Designing a nanobody against a clostridial plasmid stabilization protein

The target is a plasmid stabilization protein from Clostridia: MEYKIQFTEKCLEDIEDACQYIKEKLKEENAANRLRIKIKDSVKGLSISPEMYAKTEKFDRLENEYRRIPIDNYVLLYTVNKKRNTVYIVHFYYGGRNYLEGLI

The starting nanobody, numbered sequentially along its chain, is: QVQLVETGGGLVQAGGSLRLSCAASGRTSIIDTMAWFRQAPGTEREFVALIKKSGDINYADSVKGRFVISRDNDKNMAYLQMNSLKSEDTAIYYCGAATSLTFEPLESPEAYRYWGQGTQVTVSS

The predicted pose of the binder on its target:
Amino acid sequence: MEYKIQFTEKCLEDIEDACQYIKEKLKEENAANRLRIKIKDSVKGLSISPEMYAKTEKFDRLENEYRRIPIDNYVLLYTVNKKRNTVYIVHFYYGGRNYLEGLI
Amino acid sequence: QVQLVETGGGLVQAGGSLRLSCAASGRTSIIDTMAWFRQAPGTEREFVALIKKSGDINYADSVKGRFVISRDNDKNMAYLQMNSLKSEDTAIYYCGAATSLTFEPLESPEAYRYWGQGTQVTVSS
């Protein structure tokens, strides 16, 4: 059974903001396009194997179980809702920052 | 976060022309693809035309050569010029918007995260 993949509105905005920064401020449009491709490829596999990425250890005690996908210097954070058969992609942020800051 | 509003529908004689407009508002930077779909009574929503932010265009076979889709990225507008209209073009026309992160085919309604309310096009003989 395949899971649906849903990005939150915030996650979509974070991805677009990162890509626009790379394109406009760093003048690296091809790198921004490659980042979009890497994001899609990474999350596509979750439809079949939603638990393939490591859990976030600091969130084990939260009501929702979160997992992380490293993509270049960025992190995608997602959760799996088995009752809804859906993977929610909830945050995208620069990996050199503490990804827990947005959640704690 | 994105809202779409269609305008330009109406009654037109066969062989005539209409131009539909779709205005996007809100966080429009996340929109990659804008498209037109249509739905006649008793049918499913049918793909008409799409245009990507890049300028790439695709048309349904039934409208190719008669309809022209265009886009103004600065104004966040999409347009559908409909020429040589036929009675079978009678439908409610919907504007849809998709992000670059969709996994569904862009000719499928399931690819589109945001929709307008629709505008009626009626072609009389």

All structures here are computer models, and every effect on binding is predicted from them rather than measured.

1. What happens when the nanobody's CDR3 takes the substitution L101E? Computed binding goes down sharply. In the starting design, Leu101 rests against the target's Phe7, Ile15 and Lys40, whereas the glutamate variant has no reliable modelled placement. The likely problem is putting a charge in a largely greasy site, even with a lysine nearby. The starting design remains the current lead.

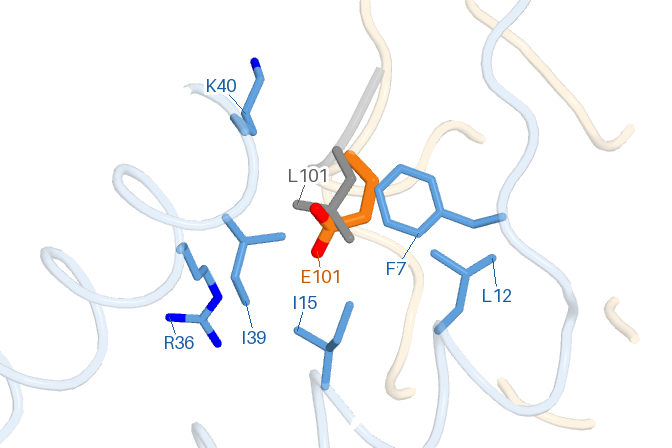
L101E, laid onto the earlier design's pose near Phe7, Ile15 and Lys40, with the old side chain in gray, the new one in orange and target residues in blue. Dashes in these pictures mark polar contacts in a single prediction; some don't hold up in repeat predictions, and the text doesn't count them.

2. How does R113K, also in CDR3, fare? It ranks worse. Arg113 hydrogen-bonds to the backbone of the target's Phe7, forms a salt bridge with Glu9 and lies against Leu12. Lysine keeps only the backbone bond, although the binder's Leu101 now reaches Leu12. Positive charge alone seems insufficient, perhaps because arginine's broad, flat tip can serve several partners at once.

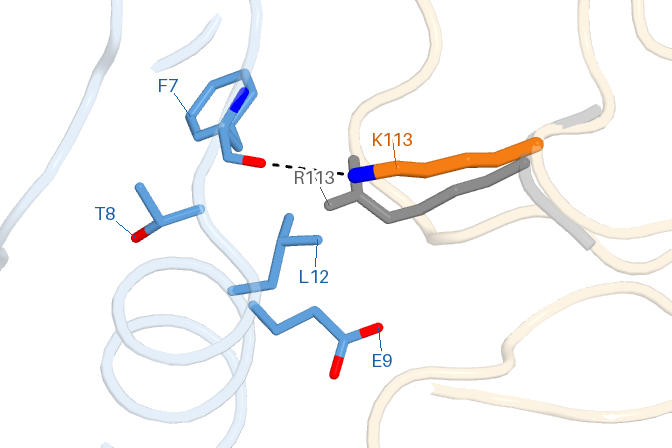
R113K beside the target's Phe7, Glu9 and Leu12.

3. What does I30S do in CDR1? Computed binding goes down. Ile30 touches Leu12 and Glu16 on a target helix, while serine reaches only Glu16. Elsewhere in the binder, Ser29 gains a hydrogen bond to Glu16, but Arg27 loses its salt bridge to Glu13 and Thr99 slips off Leu12. Position 30 probably needs enough nonpolar bulk to cover that leucine.

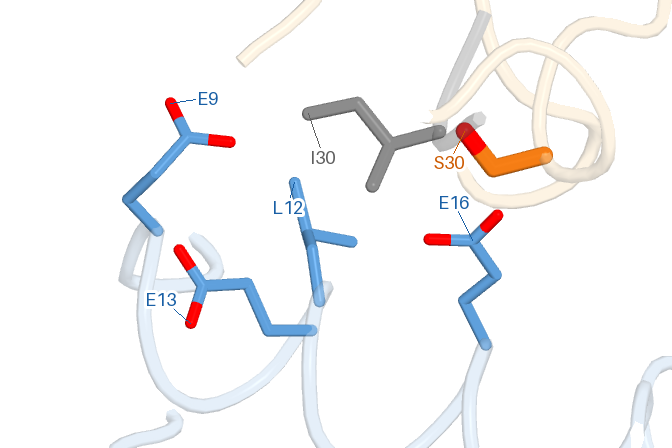
I30S with the target's Leu12, Glu13 and Glu16.

4. Where does Y114G, at the end of CDR3, leave the design? It ranks far worse. Tyr114 both leans on the target's Glu9 and hydrogen-bonds to it, and with glycine there the complex cannot be modelled with confidence. Removing the ring takes away those interactions and may also loosen the loop.

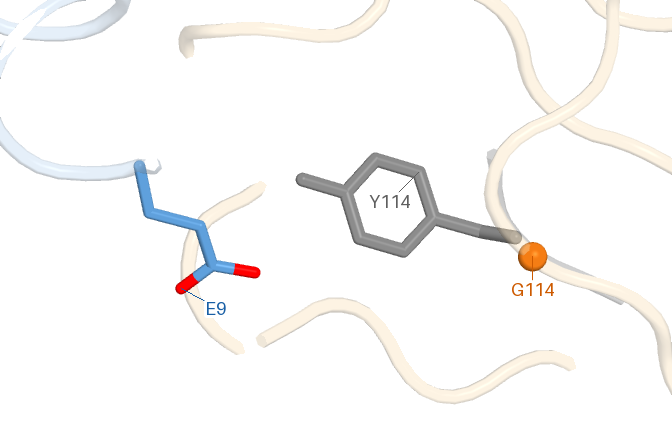
Y114G next to the target's Glu9.

5. What follows from reversing a CDR1 charge with R27D? Computed binding goes down. Arg27 forms salt bridges with the target's Glu13 and Asp17. Aspartate still touches Glu13, but it makes neither bridge and sets one negative charge beside another, a plausible reason for the decline.

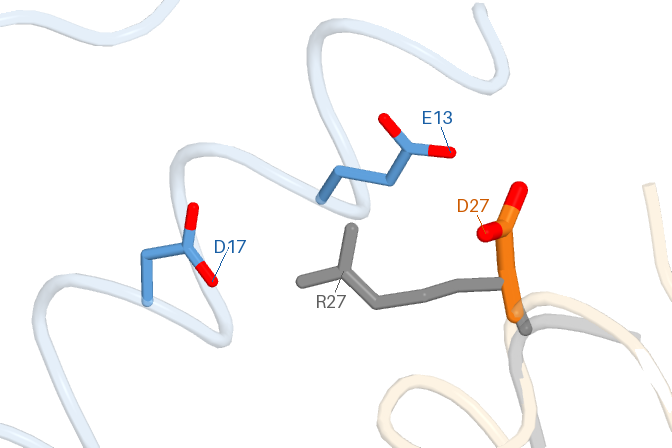
R27D with the target's Glu13 and Asp17.

6. How does the design respond to S100Y in CDR3? Computed binding goes up, and this variant becomes the current lead. Ser100 only grazes the target's Arg36 and Lys40. Tyrosine lies against Glu16 and Arg36, hydrogen-bonds to Glu16 and bonds to Lys40 through its own backbone. The binder's Ser29 also bonds to Glu16, while Thr99 loses touch with Leu12. The ring appears to fill space that serine leaves empty.

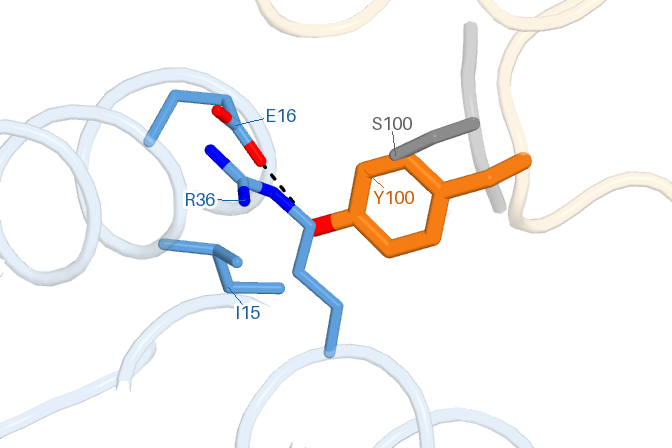
S100Y among the target's Ile15, Glu16 and Arg36.

7. What comes of pairing S29E in CDR1 with L101T in CDR3? The pair ranks worse than the current lead. Ser29's hydrogen bond to the target's Glu16 gives way to a close approach between acids. Thr101 keeps Leu101's contact with Phe7 but trades Lys40 for Leu12, and the binder's Arg27 gains a bond to the Glu13 backbone. Repulsion, the smaller side chain at 101, or both could be responsible.

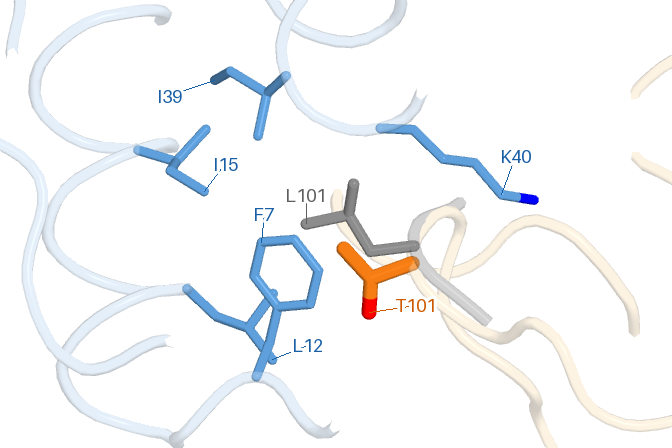
L101T with the target's Phe7, Leu12 and Lys40.

8. What is the effect of I30D/Y100D? Computed binding goes down steeply. Asp30 touches the target's Glu16, as isoleucine does, but brings a matching charge. Asp100 keeps the backbone bond to Lys40 and forms a salt bridge with Arg36, yet gives up tyrosine's packing and its bond to Glu16. The binder's Ser29 gains a bond to Gln20. The new polar interactions apparently cannot offset the lost bulk and added repulsion, though the blame cannot be divided between the substitutions.

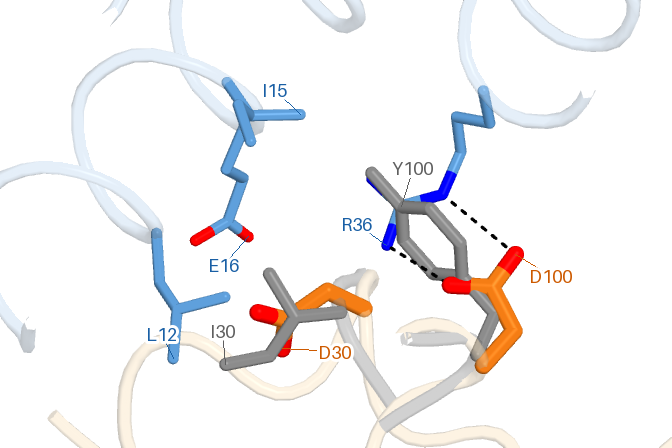
I30D/Y100D near the target's Leu12, Glu16 and Arg36.

9. And how does S29D/I30M turn out in CDR1? It ranks better and is carried forward alongside S100Y. In the previous lead, Ile30 touches only the target's Glu16, whereas Met30 stretches across Leu12, Glu13 and Glu16. Asp29 replaces serine's hydrogen bond with simple contact against Glu16, and sits close to the negative charges of both Glu16 and Asp17. The binder's Gln1 adds a backbone bond to Glu13, and Leu101 reaches Leu12. Methionine's wider coverage may outweigh the repulsion, but neither substitution is tested alone.

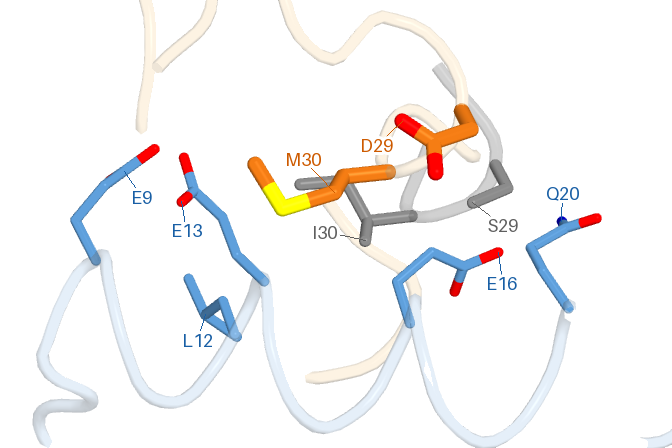
S29D/I30M along the target's Leu12, Glu13, Glu16 and Gln20.

10. What happens to CDR3 with Y100F/F103A? Computed binding goes down. Phe100 retains tyrosine's contact with the target's Arg36 and its backbone bond to Lys40, and adds Ile15. Phe103 nestles between Ile5 on a strand and Lys40, Val43 and Lys44 on a helix, but alanine makes no lasting contact. The binder's Leu101 also leaves Leu12. Emptying the site at 103 is the likelier cause, although the missing hydroxyl at 100 could contribute.

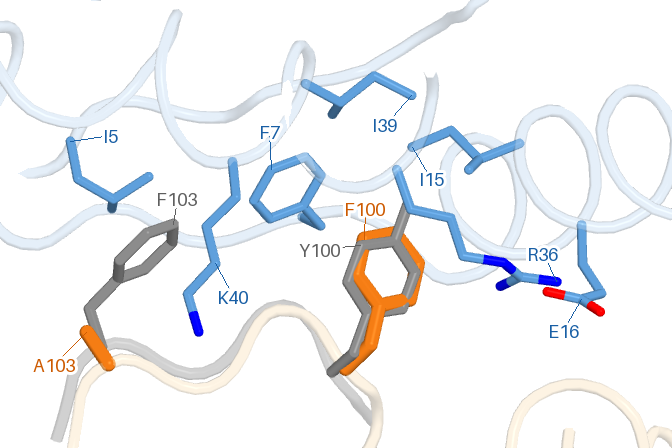
Y100F/F103A with the target's Ile5, Ile15, Arg36 and Lys40.

11. How do the neighbouring substitutions Y100S/L101S fare? They rank far worse. In the current lead, Tyr100 engages the target's Arg36 and Lys40, and Leu101 touches Phe7, Leu12 and Lys40. With both cut back to serine, no dependable binding arrangement emerges. The starting design does dock with Ser100, which casts suspicion on the loss of leucine, but this round does not separate the two.

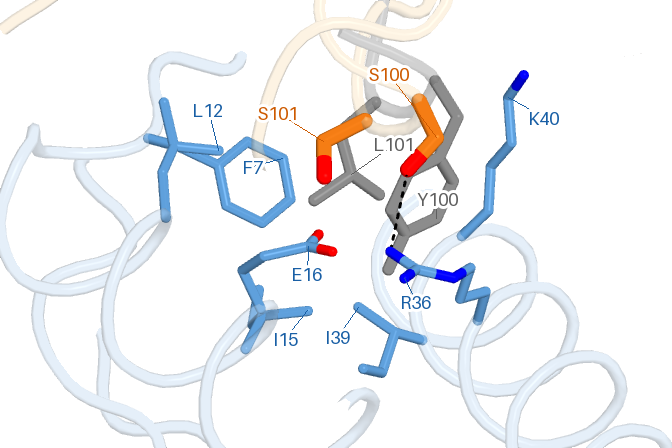
Y100S/L101S near the target's Phe7, Leu12, Arg36 and Lys40.

12. What does R113T do to the current lead? Computed binding goes down a long way. Threonine keeps none of arginine's hold on the target's Phe7, Glu9 and Leu12. The losses spread through the binder: Tyr114 no longer bonds to Glu9, Asp29 leaves Glu16, and Met30 leaves Glu13. Threonine is probably too short to reach, and arginine may help seat the surrounding loops as well.

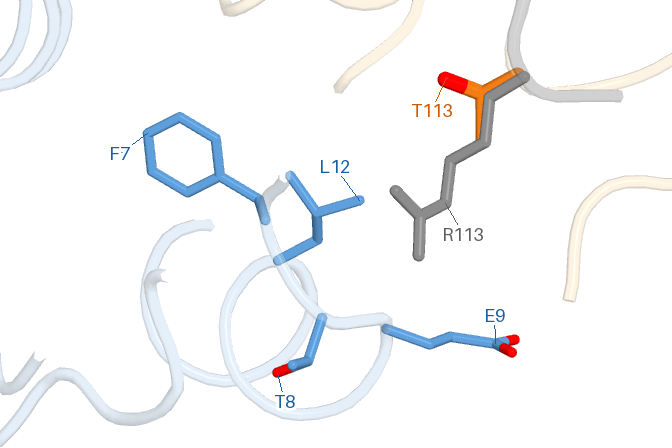
R113T beside the target's Phe7, Glu9 and Leu12.

13. What about a neutral side chain in CDR1, with R27N? The variant ranks worse. Here Arg27 lies against the target's Glu13 and forms a salt bridge with Asp17, while asparagine merely brushes Glu13. The binder's Tyr100 regains a bond to Glu16, but Gln1 and Met30 lose their links to Glu13 and Asp29 comes away from Glu16. Together with R27D, this suggests that the position benefits from length and positive charge, beyond simply avoiding repulsion.

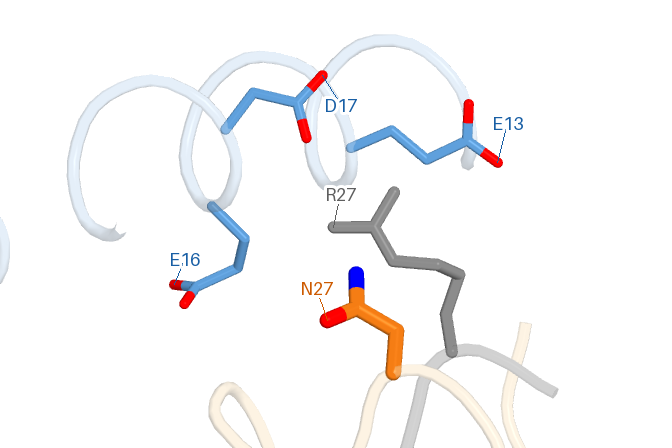
R27N with the target's Glu13, Glu16 and Asp17.

14. How does CDR3 respond to T102P? Computed binding goes down markedly. Thr102 only skims the target's Lys40 in the current lead. Proline makes a backbone hydrogen bond to that lysine, and the binder's Phe103 gains contact with Phe7, but Tyr100 loses its own backbone bond to Lys40 and Leu101 leaves Leu12. These exchanges hardly explain so large a drop. Proline's rigid ring may strain the loop.

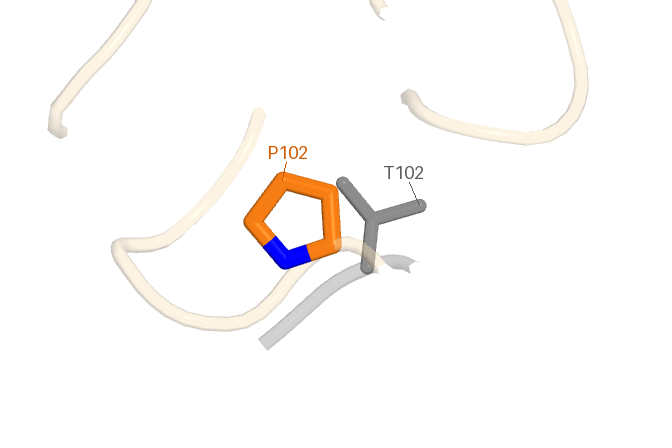
T102P, with no target residue near enough to be drawn.

15. What results from T99V, near the start of CDR3? Computed binding goes up, so the substitution joins the current lead. Thr99 makes only glancing contact with the target's Leu12, while valine settles against it. The binder's Tyr100 also gains a hydrogen bond to the Arg36 backbone. Valine has nearly threonine's shape, with a methyl in place of the hydroxyl, which probably suits a leucine neighbour better.

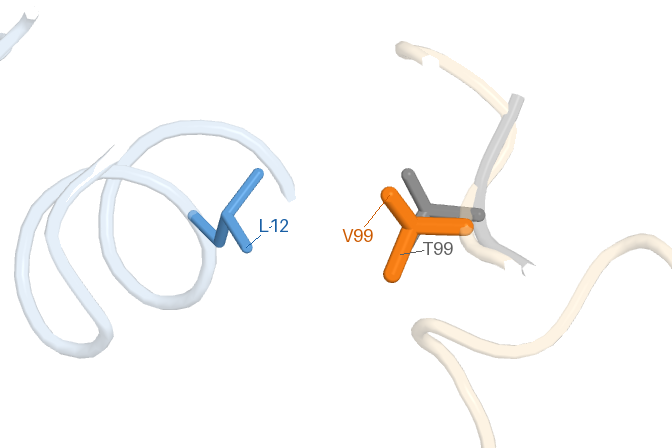
T99V next to the target's Leu12.

16. How does an aromatic ring fare in CDR3 with R113Y? It ranks far worse. Tyrosine preserves arginine's bond to the target's Phe7 backbone and its contact with Leu12, but cannot form the salt bridge with Glu9. The binder's Leu101 gains Ile15, while Tyr100 loses its bond to the Arg36 backbone. Lysine and threonine also lack the Glu9 bridge in their models, which points to it as an important part of arginine's contribution.

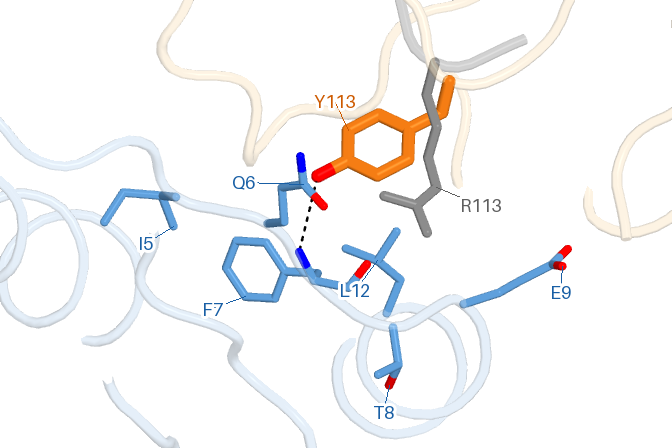
R113Y with the target's Phe7, Glu9 and Leu12.

17. Where does D29Y/R113H leave the design? Computed binding goes down. Tyr29 removes aspartate's charge conflict, rests against the target's Glu16 and Gln20, and hydrogen-bonds to Asp17. His113 only grazes Leu12, losing arginine's links to Phe7 and Glu9. The binder's Tyr100 and Leu101 pick up Glu16 and Ile15, respectively. Given the earlier results at 113, histidine is the likelier liability, and the value of Tyr29 alone remains unknown.

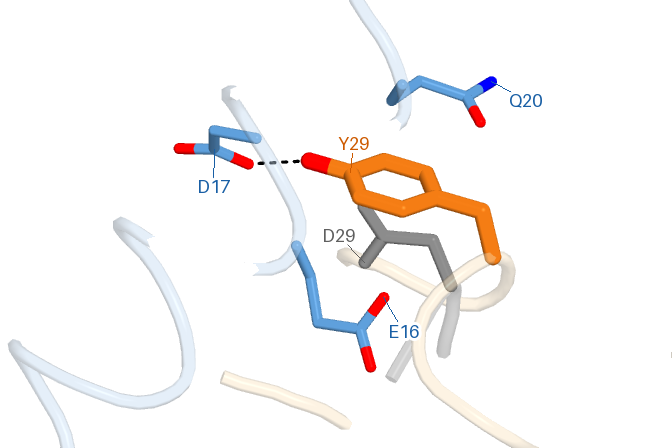
D29Y with the target's Glu16, Asp17 and Gln20.

The best design overall comes from round 15 and carries S29D/I30M/T99V/S100Y. It ranks far better than the start, and its interface is modelled with confidence. Its sequence is: QVQLVETGGGLVQAGGSLRLSCAASGRTDMIDTMAWFRQAPGTEREFVALIKKSGDINYADSVKGRFVISRDNDKNMAYLQMNSLKSEDTAIYYCGAAVYLTFEPLESPEAYRYWGQGTQVTVSS

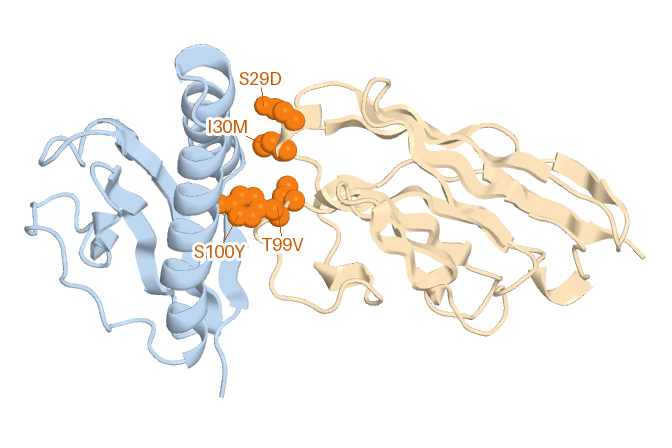
The whole final complex, with the target in pale blue, the binder in pale orange and the side chains that differ from the start as orange spheres.

For this target, the predictions favor a nonpolar centre bordered by well-placed charged and hydrogen-bonding groups. In the binder, Leu101 covers the target's Phe7, Leu12, Ile39 and Lys40, while Phe103 fills the site formed by Ile5, Lys40, Val43 and Lys44. Valine at 99 and a sizeable nonpolar residue at 30, methionine in the best design, close around Leu12. Tyrosine at 100 supplies a ring against Arg36 and a backbone bond to Lys40.

Along the target's acidic helix, the predictions favor arginine at binder position 27, facing Glu13 and Asp17, and tyrosine at 114, against Glu9. They also favor arginine at 113, where it links Glu9, Leu12 and the Phe7 backbone in a way no tested replacement matches. Position 29 is unsettled, since it never changes alone and the best design keeps an acid there despite acidic neighbours.

The predictions argue against acids at binder positions 27 and 101, serine at 30, glycine at 114 and proline at 102. With less certainty, because the evidence comes from paired substitutions, they also argue against aspartate at 30 or 100 and against small side chains at 101 or 103.